Substitutions in an antibody Fv modelled against an XRE family transcriptional regulator

The target was a DNA-binding XRE family transcriptional regulator from Oscillospiraceae, possibly a single domain of it.

Target sequence: MRGDRLADLRKDKGLTQQDLANELNISYHTISSYETNRSNPDDEMKIKIARIFDVTLDYLLGLIDEQVSFRRDNPVDLTEEGLIRAISEKHRELGEYMELLREVHKSKE

Starting Fv, numbered sequentially along each chain: VH: EVQLVQSGAEVKKPGESLKISCKGSGYNFPSYWIGWVRQMPGKGLEWMGIILTKFSVTRYSPSFQGQVTISADKSISTAYLQWSSLKASDTAMYYCARDMGYGGSPAFDIWGQGTMVTVSS VL: DIQMTQSPSTLSASVGDRVTITCRASQSISDYLAWYQQRPGKAPKLLIYKASSLQSGVPSRFSGSGSGTEFTLTISSLQPDDFATYYCQHGDKSEGNITFGQGTKVEIK

Predicted complex (target, then binder):
């Protein structure tokens, strides 16, 4: 698990290490060790952390660089920068589907 | 629509208790900090404290620590501000406000309409 | 404790004027600053967050700048609806250290 991402998620939420420790029912020292990569939580704890912060395990483990939410009510970053990022991602997704549609039409020729 | 709706105006006597409410709608209430802000008649804005119900975290301004209780009931999307014994100096407008949730810096993007509390003999 | 000092306390201006309000922090606060407008008898309204990011639905004549200890709110061309009191606000949710400036009243000249 990426301890730096855990620390970033916690700080972005406005939480201290003690606040997160209380929520997860573990010690402050355990949170500190996760965030500095001195220890690694088990898979059950990784799932709890991902659910609490509404992120994918892929993000938390470092497999992807984008925060993606499962939840329909995930807030959009309303800054100009955040909106530009959201628009760019949707545009890229649209391009992928258009390419797939072109391949489907080509197969019918 | 995202809204915060506060309980109605209160007229109280010194020594009485009071609990005022702030009900959120149109968003995932437990995931956002709610702040309480006092405005004494003709004066500026004073931060009293903030609460995040998802993580059971409450923080108070040093000026209000021990003076009020901030709480919430996430099952009905409601935050509360409470006094055990009102003073005449508690006469003020009280606002609740939602933090927009971007980073560690608070920015209150949705405000309640305010609750006027008048404490006089 | 971080103190926020606004200047001027009161400002007289005419419709069409360029108005600048300053907020000074007693220590560096990075970009942890927001600006609010409050009309008489109304709740405050968020204008600017993170020192310079314009809130959704706020007219583009409002802008924020600065970092560290000195911040400005600028109204490029004052409109009748802009006669109000303006507050800066600094804070860090993880520390519970949230402070408003004393306010700047913008009055008709």
């Amino acid at each position: 698990m990426r301890g730096d991402r855990l620390a970033d998620l916690r700080k972005d939420k406005g939480l201290t290490q003690q606040d997160l420790a209380n929520e997860l029912n573990i010690s402050y020292h355990t949170i500190s060790s996760y965030e500095t990569n001195r220890s690694n939580p088990d898979d059950e704890m990784k799932i709890k952390i991902a659910r609490i912060f509404d992120v994918t395990l892929d993000y938390l483990l470092g497999l992807i660089d984008e925060q993606v939410s499962f939840r329909r009510d995930n807030p959009v970053d309303l800054t100009e920068e955040g909106l530009i990022r959201a628009i760019s991602e949707k545009h890229r997704e649209l391009g992928e589907y258009m390419e797939l549609l072109r391949e489907v039409h080509k197969s019918k020729e | 629509e995202v809204q915060l709706v506060q309980s109605g105006a209160e007229v109280k006597k010194p020594g009485e208790s009071l609990k005022i409410s702030c009900k959120g709608s149109g968003y995932n209430f437990p995931s956002y900090w709610i702040g309480w802000v006092r405005q004494m008649p003709g004066k500026g804005l004073e931060w009293m404290g903030i609460i995040l119900t998802k993580f059971s975290v409450t923080r108070y301004s040093p000026s209000f620590q021990g003076q009020v209780t901030i709480s919430a009931d996430k099952s009905i999307s409601t935050a509360y501000l409470q006094w055990s014994s009102l003073k005449a100096s508690d006469t003020a407008m009280y606002y609740c406000a939602r933090d927009m949730g971007y980073g560690g810096s608070p920015a209150f993007d949705i405000w309640g309409q305010g609750t006027m509390v008048t404490v006089s003999s | 404790d971080i103190q926020m000092t606004q200047s001027p306390s009161t400002l007289s201006a005419s419709v069409g004027d360029r108005v600048t309000i300053t907020c000074r922090a007693s220590q560096s606060i990075s970009d942890y600053l927001a600006w609010y407008q409050q009309r008489p008898g109304k709740a405050p309204k968020l204008l600017i967050y993170k020192a310079s990011s314009l809130q959704s639905g706020v007219p583009s004549r409002f802008s924020g700048s600065g970092s560290g200890t000195e911040f400005t709110l600028t109204i490029s061309s004052l409109q009748p609806d802009d006669f109000a009191t303006y507050y800066c606000q600094h804070g860090d949710k993880s520390e519970g250290n949230i402070t408003f400036g004393q306010g700047t009243k913008v009055e008709i000249k």

All structures and effects reported here are predictions from a structural model, plausible but not verified by experiment.

In the first step, VH Lys54Thr lowered the predicted strength of binding, and the starting design remained the reference. The lysine, in CDR-H2, had rested against target Ile52 and hydrogen-bonded to its backbone. Threonine only grazed target Glu23 and was probably too short to replace that bond. A new contact between VH Phe55 and target Phe53 did not compensate.

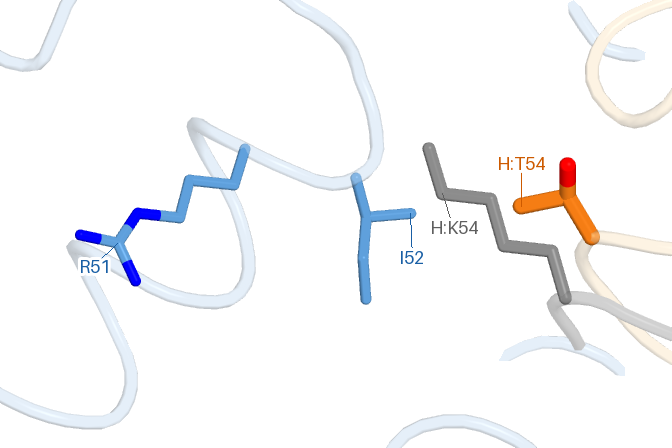
VH Lys54Thr is shown near target Arg51 and Ile52, with the old side chain in gray, the new one in orange and target residues in blue. The close-ups each come from a single predicted structure, whose polar contacts are dashed; the text follows the consensus of the predictions, so the two can differ.

After VH Gly104Pro, modelled binding was about the same, and the reference was kept. Both residues at this CDR-H3 position only brushed target Lys11 and Asp12, although the pose shifted and VH Lys54 no longer lay against target Ile52. The position apparently did not need the flexibility of glycine.

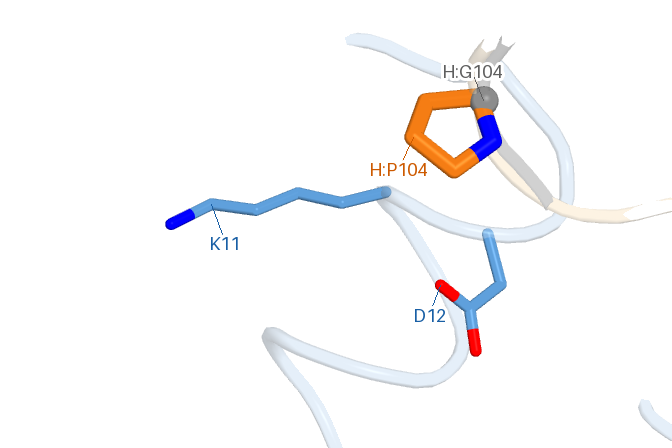
VH Gly104Pro is shown beside target Lys11 and Asp12.

Compared with the reference, the combination of VH Ser31Asp, Leu52Phe and Tyr102Phe was predicted to bind better, and it became the new reference. In CDR-H1, VH Asp31 preserved the backbone hydrogen bond to target Lys13. In CDR-H2, VH Phe52 settled against target Lys13 and Leu15, which leucine had scarcely reached. In CDR-H3, VH Phe102 gave up the tyrosine's contacts with target Val76 and Leu78 and only skimmed target Asp12.

The pose also shifted, bringing VH Trp33 onto target Leu15 and VH Phe55 onto target Leu20. Packing was lost between VH Lys54 and target Ile52, VH Phe55 and target Lys13, and VL Ser94 and target Gly14. Better nonpolar coverage around target Leu15 was a plausible source of the gain, but no substitution could be credited individually.

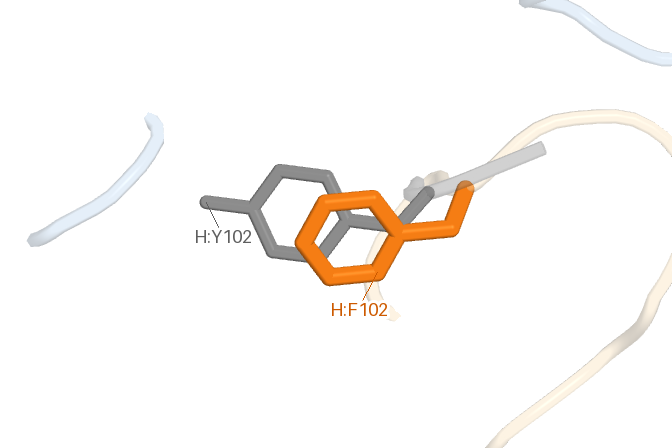
VH Tyr102Phe is shown with no target residue close enough to be drawn.

VH Arg59Asn with Gly104Val was predicted to make the Fv a much poorer binder, and neither was retained. The model could not place this variant reliably, so its contacts were unknown. VH Arg59, in CDR-H2, had formed a salt bridge with target Asp19, which a short, neutral asparagine cannot make. Since VH position 104 had little contact and had accepted proline, loss of the arginine was the likelier cause.

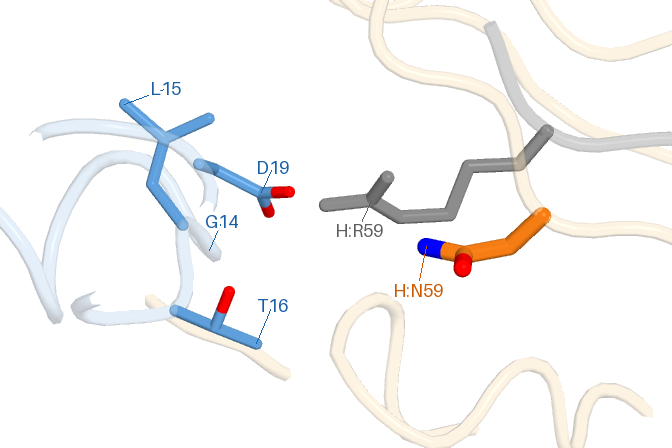
VH Arg59Asn is shown with target Gly14, Leu15, Thr16 and Asp19.

With VH Pro106Ala and VL Ser94Ala, the computed strength of binding grew, and both were carried into the reference. VH position 106, in CDR-H3, had no consistent target contact before or after. VL position 94, in CDR-L3, stayed in light contact with target Gly14 and Thr16, while VH Asp31 lost its backbone hydrogen bond to target Lys13. These contacts did not explain the improvement.

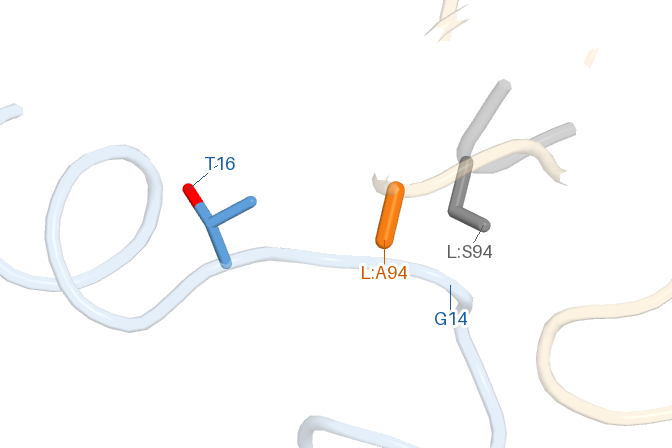
VL Ser94Ala is shown next to target Gly14 and Thr16.

Predicted binding after VH Asn28Ile and Gly104Arg was essentially unchanged, so the reference stood. In CDR-H1, isoleucine lay against target Arg71 and Asn74, whereas asparagine had only grazed Arg71. VH Arg104, like the glycine, made marginal contact with target Lys11 and Gly14. Unless the two effects cancelled, extra contact at this edge of the site added little, and position 104 had room for a large side chain.

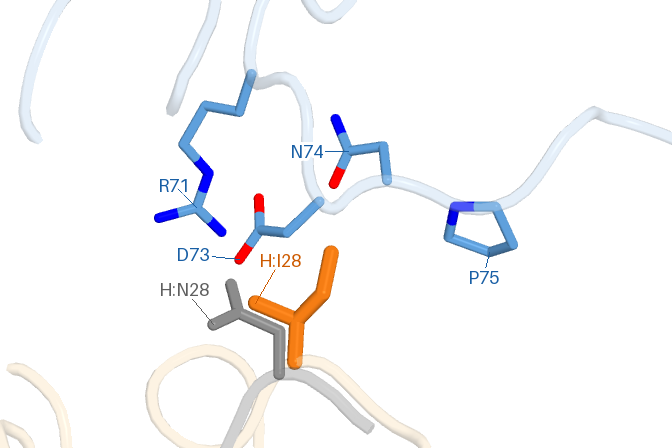
VH Asn28Ile is shown with target Arg71, Asp73, Asn74 and Pro75.

Relative to the reference, a variant with VH Asp31Leu, Phe52Gln and Gly103Leu was expected to bind far worse and was discarded. No dependable pose emerged. VH Asp31 had been only loosely in touch with target Lys13 and Arg71, but VH Phe52 had covered target Lys13 and Leu15, and VH Gly103 had skirted the target from Lys11 to Gly14. A polar glutamine may have suited the leucine surface poorly, and a side chain at position 103 may have crowded CDR-H3. The effects could not be separated.

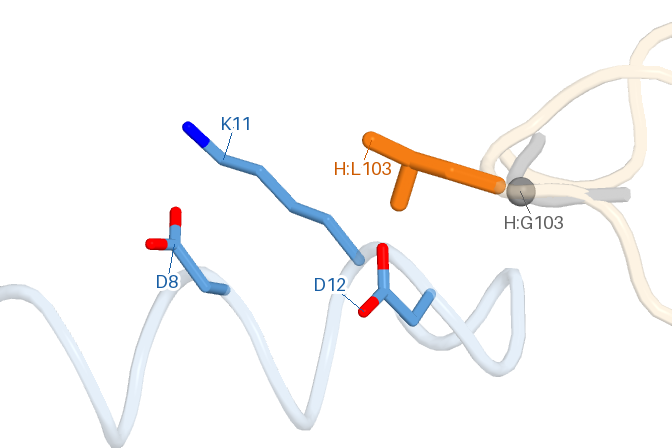
VH Gly103Leu is shown with target Asp8, Lys11 and Asp12.

VH Phe52Pro alone was predicted to leave a far weaker binder, and the reference was unchanged. The model found no trustworthy arrangement for the complex. Proline removed the aromatic ring that had lain on target Lys13 and Leu15, and its constrained backbone may also have distorted CDR-H2.

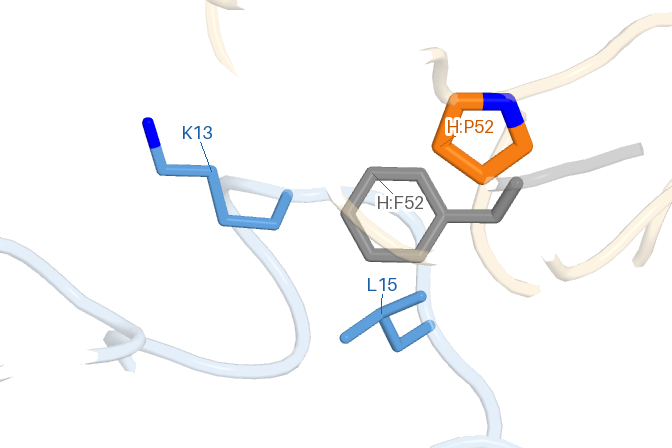
VH Phe52Pro is shown beside target Lys13 and Leu15.

For the variant combining VH Asp31Thr, VH Phe55Arg and VL Lys93Gln, the predicted strength of binding fell sharply, and it was set aside. Its pose was unresolved. In the reference, VH Asp31 was peripheral and VL Lys93 leaned on target Gly14, while VH Phe55 sat among target Leu15, Leu20, Glu23 and Ile52. Placing a charged arginine on that largely hydrophobic patch seemed the most likely problem, even with a glutamate nearby, although this was not tested alone.

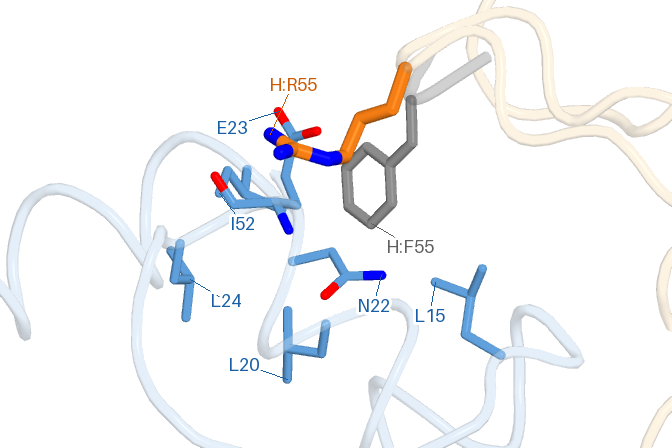
VH Phe55Arg is shown with target Leu15, Leu20, Asn22, Glu23, Leu24 and Ile52.

Modelled binding was greatly reduced after VH Phe52Ile, Lys54Gly and Phe55Ala, none of which was kept. The variant could not be positioned with any certainty. It lacked both CDR-H2 rings that had covered the patch around target Leu15, as well as the lysine bonded to the backbone of target Ile52. The smaller replacements presumably could not fill the same space.

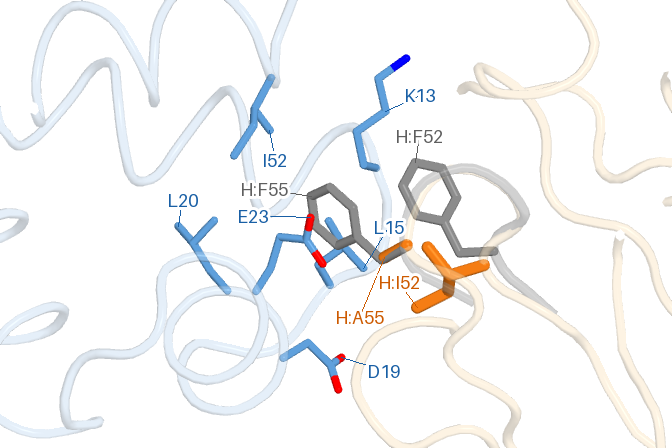
VH Phe55Ala and Phe52Ile are shown with target Lys13, Leu15, Asp19, Leu20, Glu23 and Ile52.

Against the reference, VH Met100Ile was predicted to bind better and was carried forward. Neither residue at this CDR-H3 position touched the target consistently. However, VH Gly103 gained backbone hydrogen bonding to target Asp12, and the backbones of VL Ala94 and target Gly14 became hydrogen-bonded, while VH Phe52 lost its packing against target Lys13. The β-branched isoleucine may have acted indirectly, by holding CDR-H3 in a shape that matched the target.

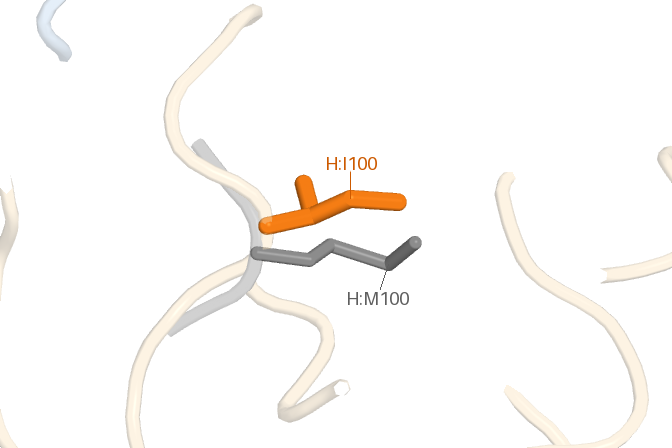
VH Met100Ile is shown with no target residue near enough to be drawn.

VH Arg59Lys was predicted to make the Fv a poorer binder than this new reference and was not adopted. Lysine kept the salt bridge with target Asp19 but lost the hydrogen bond that arginine by then made to the backbone of target Gly14. Positive charge thus appeared to be only part of the requirement, as the broad guanidinium group could serve both partners at once.

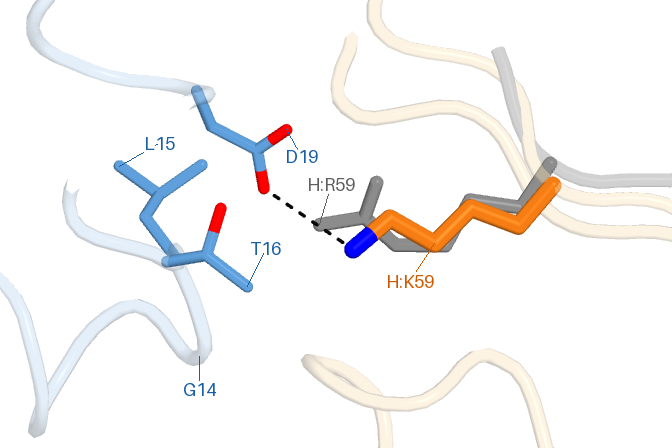
VH Arg59Lys is shown with target Gly14, Leu15, Thr16 and Asp19.

With VH Val57Ile and Gly103Asn, the computed strength of binding declined, and the reference was retained. In CDR-H2, isoleucine rested on target Asp19 as valine had. VH Asn103 lost the glycine's backbone hydrogen bonding to target Asp12 and only brushed Lys11 and Asp12. The pose shifted, and VH Phe55 came off target Leu20. The contacts pointed to position 103, where glycine probably allowed a close approach, although the isoleucine could have contributed.

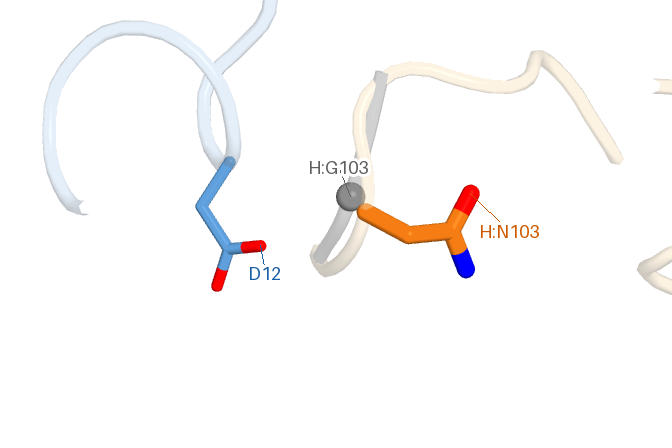
VH Gly103Asn is shown beside target Asp12.

Predicted binding after VH Phe52Val and Arg59Tyr was severely reduced, and the pair was dropped. No reliable pose was obtained. Valine offered less surface than the ring that had covered target Leu15, and tyrosine lacked the charge of the arginine that had linked target Asp19 and Gly14. Either loss might have been enough.

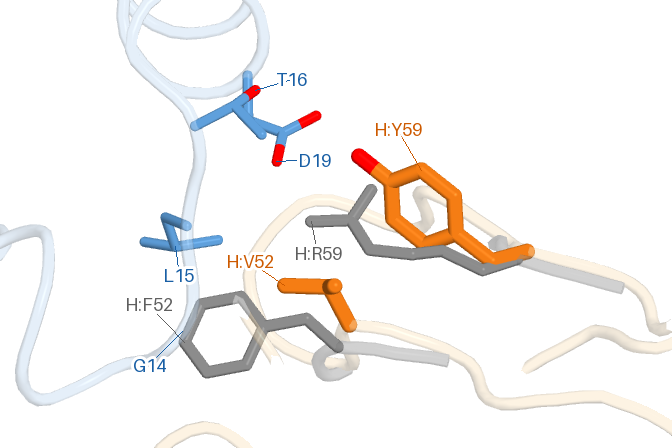
VH Arg59Tyr and Phe52Val are shown with target Gly14, Leu15, Thr16 and Asp19.

Compared with the reference, VL Ala94Asn was expected to bind much worse and was rejected. Asparagine still pressed against target Gly14, but the hydrogen bond between their backbones was gone. Serine and alanine had each supported that bond in some designs, which suggested that only a small side chain let CDR-L3 seat properly against this target loop.

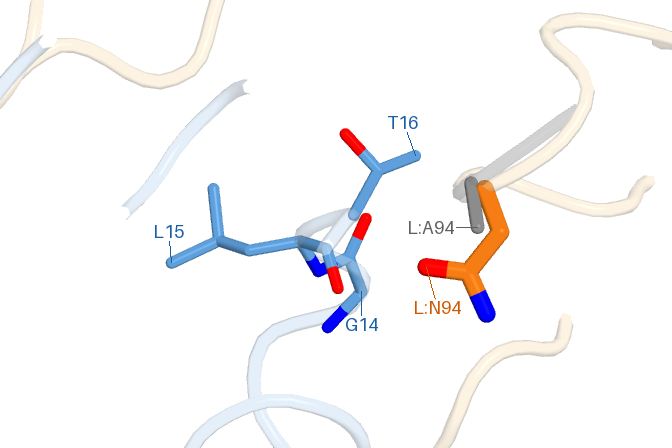
VL Ala94Asn is shown with target Gly14, Leu15 and Thr16.

VH Trp33Ala was predicted to leave a weaker binder, and the reference stayed in place. The CDR-H1 tryptophan had hydrogen-bonded to the backbone of target Lys13, whereas alanine made no lasting contact. The pose shifted, with VH Phe52 moving from target Leu15 onto Asp12, Lys13 and Gly14. VH Phe55 also left target Leu20, and VH Val57 left target Asp19. The indole therefore seemed to help position CDR-H2 as well as provide its own bond.

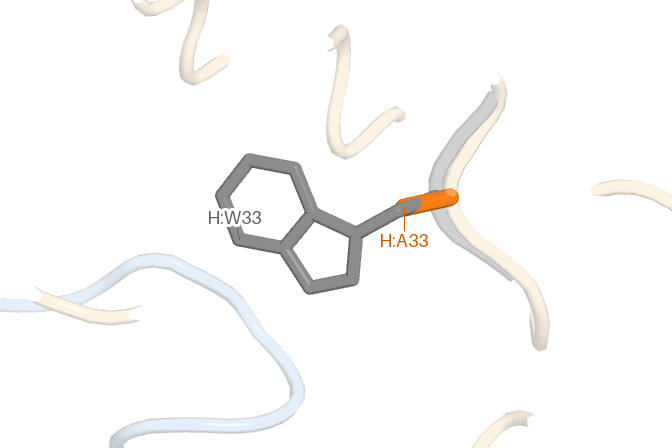
VH Trp33Ala is shown with no target residue within drawing range.

The best design overall carried VH Ser31Asp, Leu52Phe, Met100Ile, Tyr102Phe and Pro106Ala, together with VL Ser94Ala. It was predicted to bind far better than the starting Fv. Its interface was modelled with confidence and again included the backbone hydrogen bond from VH Asp31 to target Lys13.

Final Fv: VH: EVQLVQSGAEVKKPGESLKISCKGSGYNFPDYWIGWVRQMPGKGLEWMGIIFTKFSVTRYSPSFQGQVTISADKSISTAYLQWSSLKASDTAMYYCARDIGFGGSAAFDIWGQGTMVTVSS VL: DIQMTQSPSTLSASVGDRVTITCRASQSISDYLAWYQQRPGKAPKLLIYKASSLQSGVPSRFSGSGSGTEFTLTISSLQPDDFATYYCQHGDKAEGNITFGQGTKVEIK

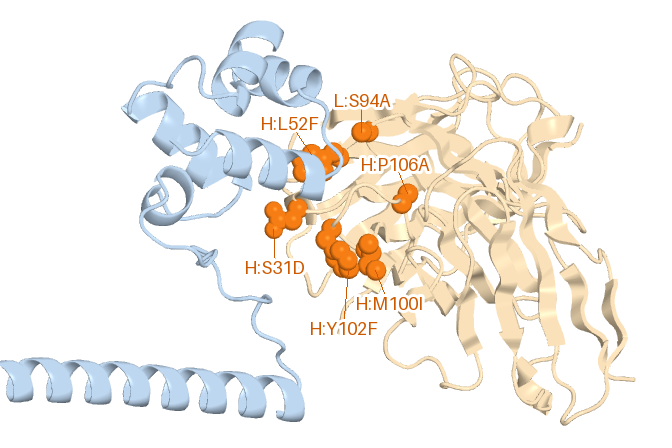
The final complex is shown with the target in pale blue, the Fv in pale orange and the side chains that differ from the start as orange spheres.

Overall, the predictions favored a binder that covered the target's hydrophobic patch at Leu15, Leu20 and Ile52 while hydrogen-bonding to the backbone from Asp12 to Gly14. Phenylalanines at VH 52 and 55 suited the patch. Tryptophan at VH 33 and lysine at VH 54 reached the backbone at target Lys13 and Ile52, respectively, and arginine at VH 59 engaged both target Asp19 and Gly14. Close backbone pairing was best served by glycine at VH 103 and a small residue such as alanine at VL 94, with isoleucine at VH 100 apparently helping indirectly. VH 28 and 104 seemed permissive. The predictions argued against shrinking the CDR-H2 aromatics or making them polar, shortening VH Trp33 or Lys54, replacing VH Arg59 even with lysine, and adding bulk at VH 103 or VL 94, although the evidence for VH 55 and 103 came only from combined substitutions.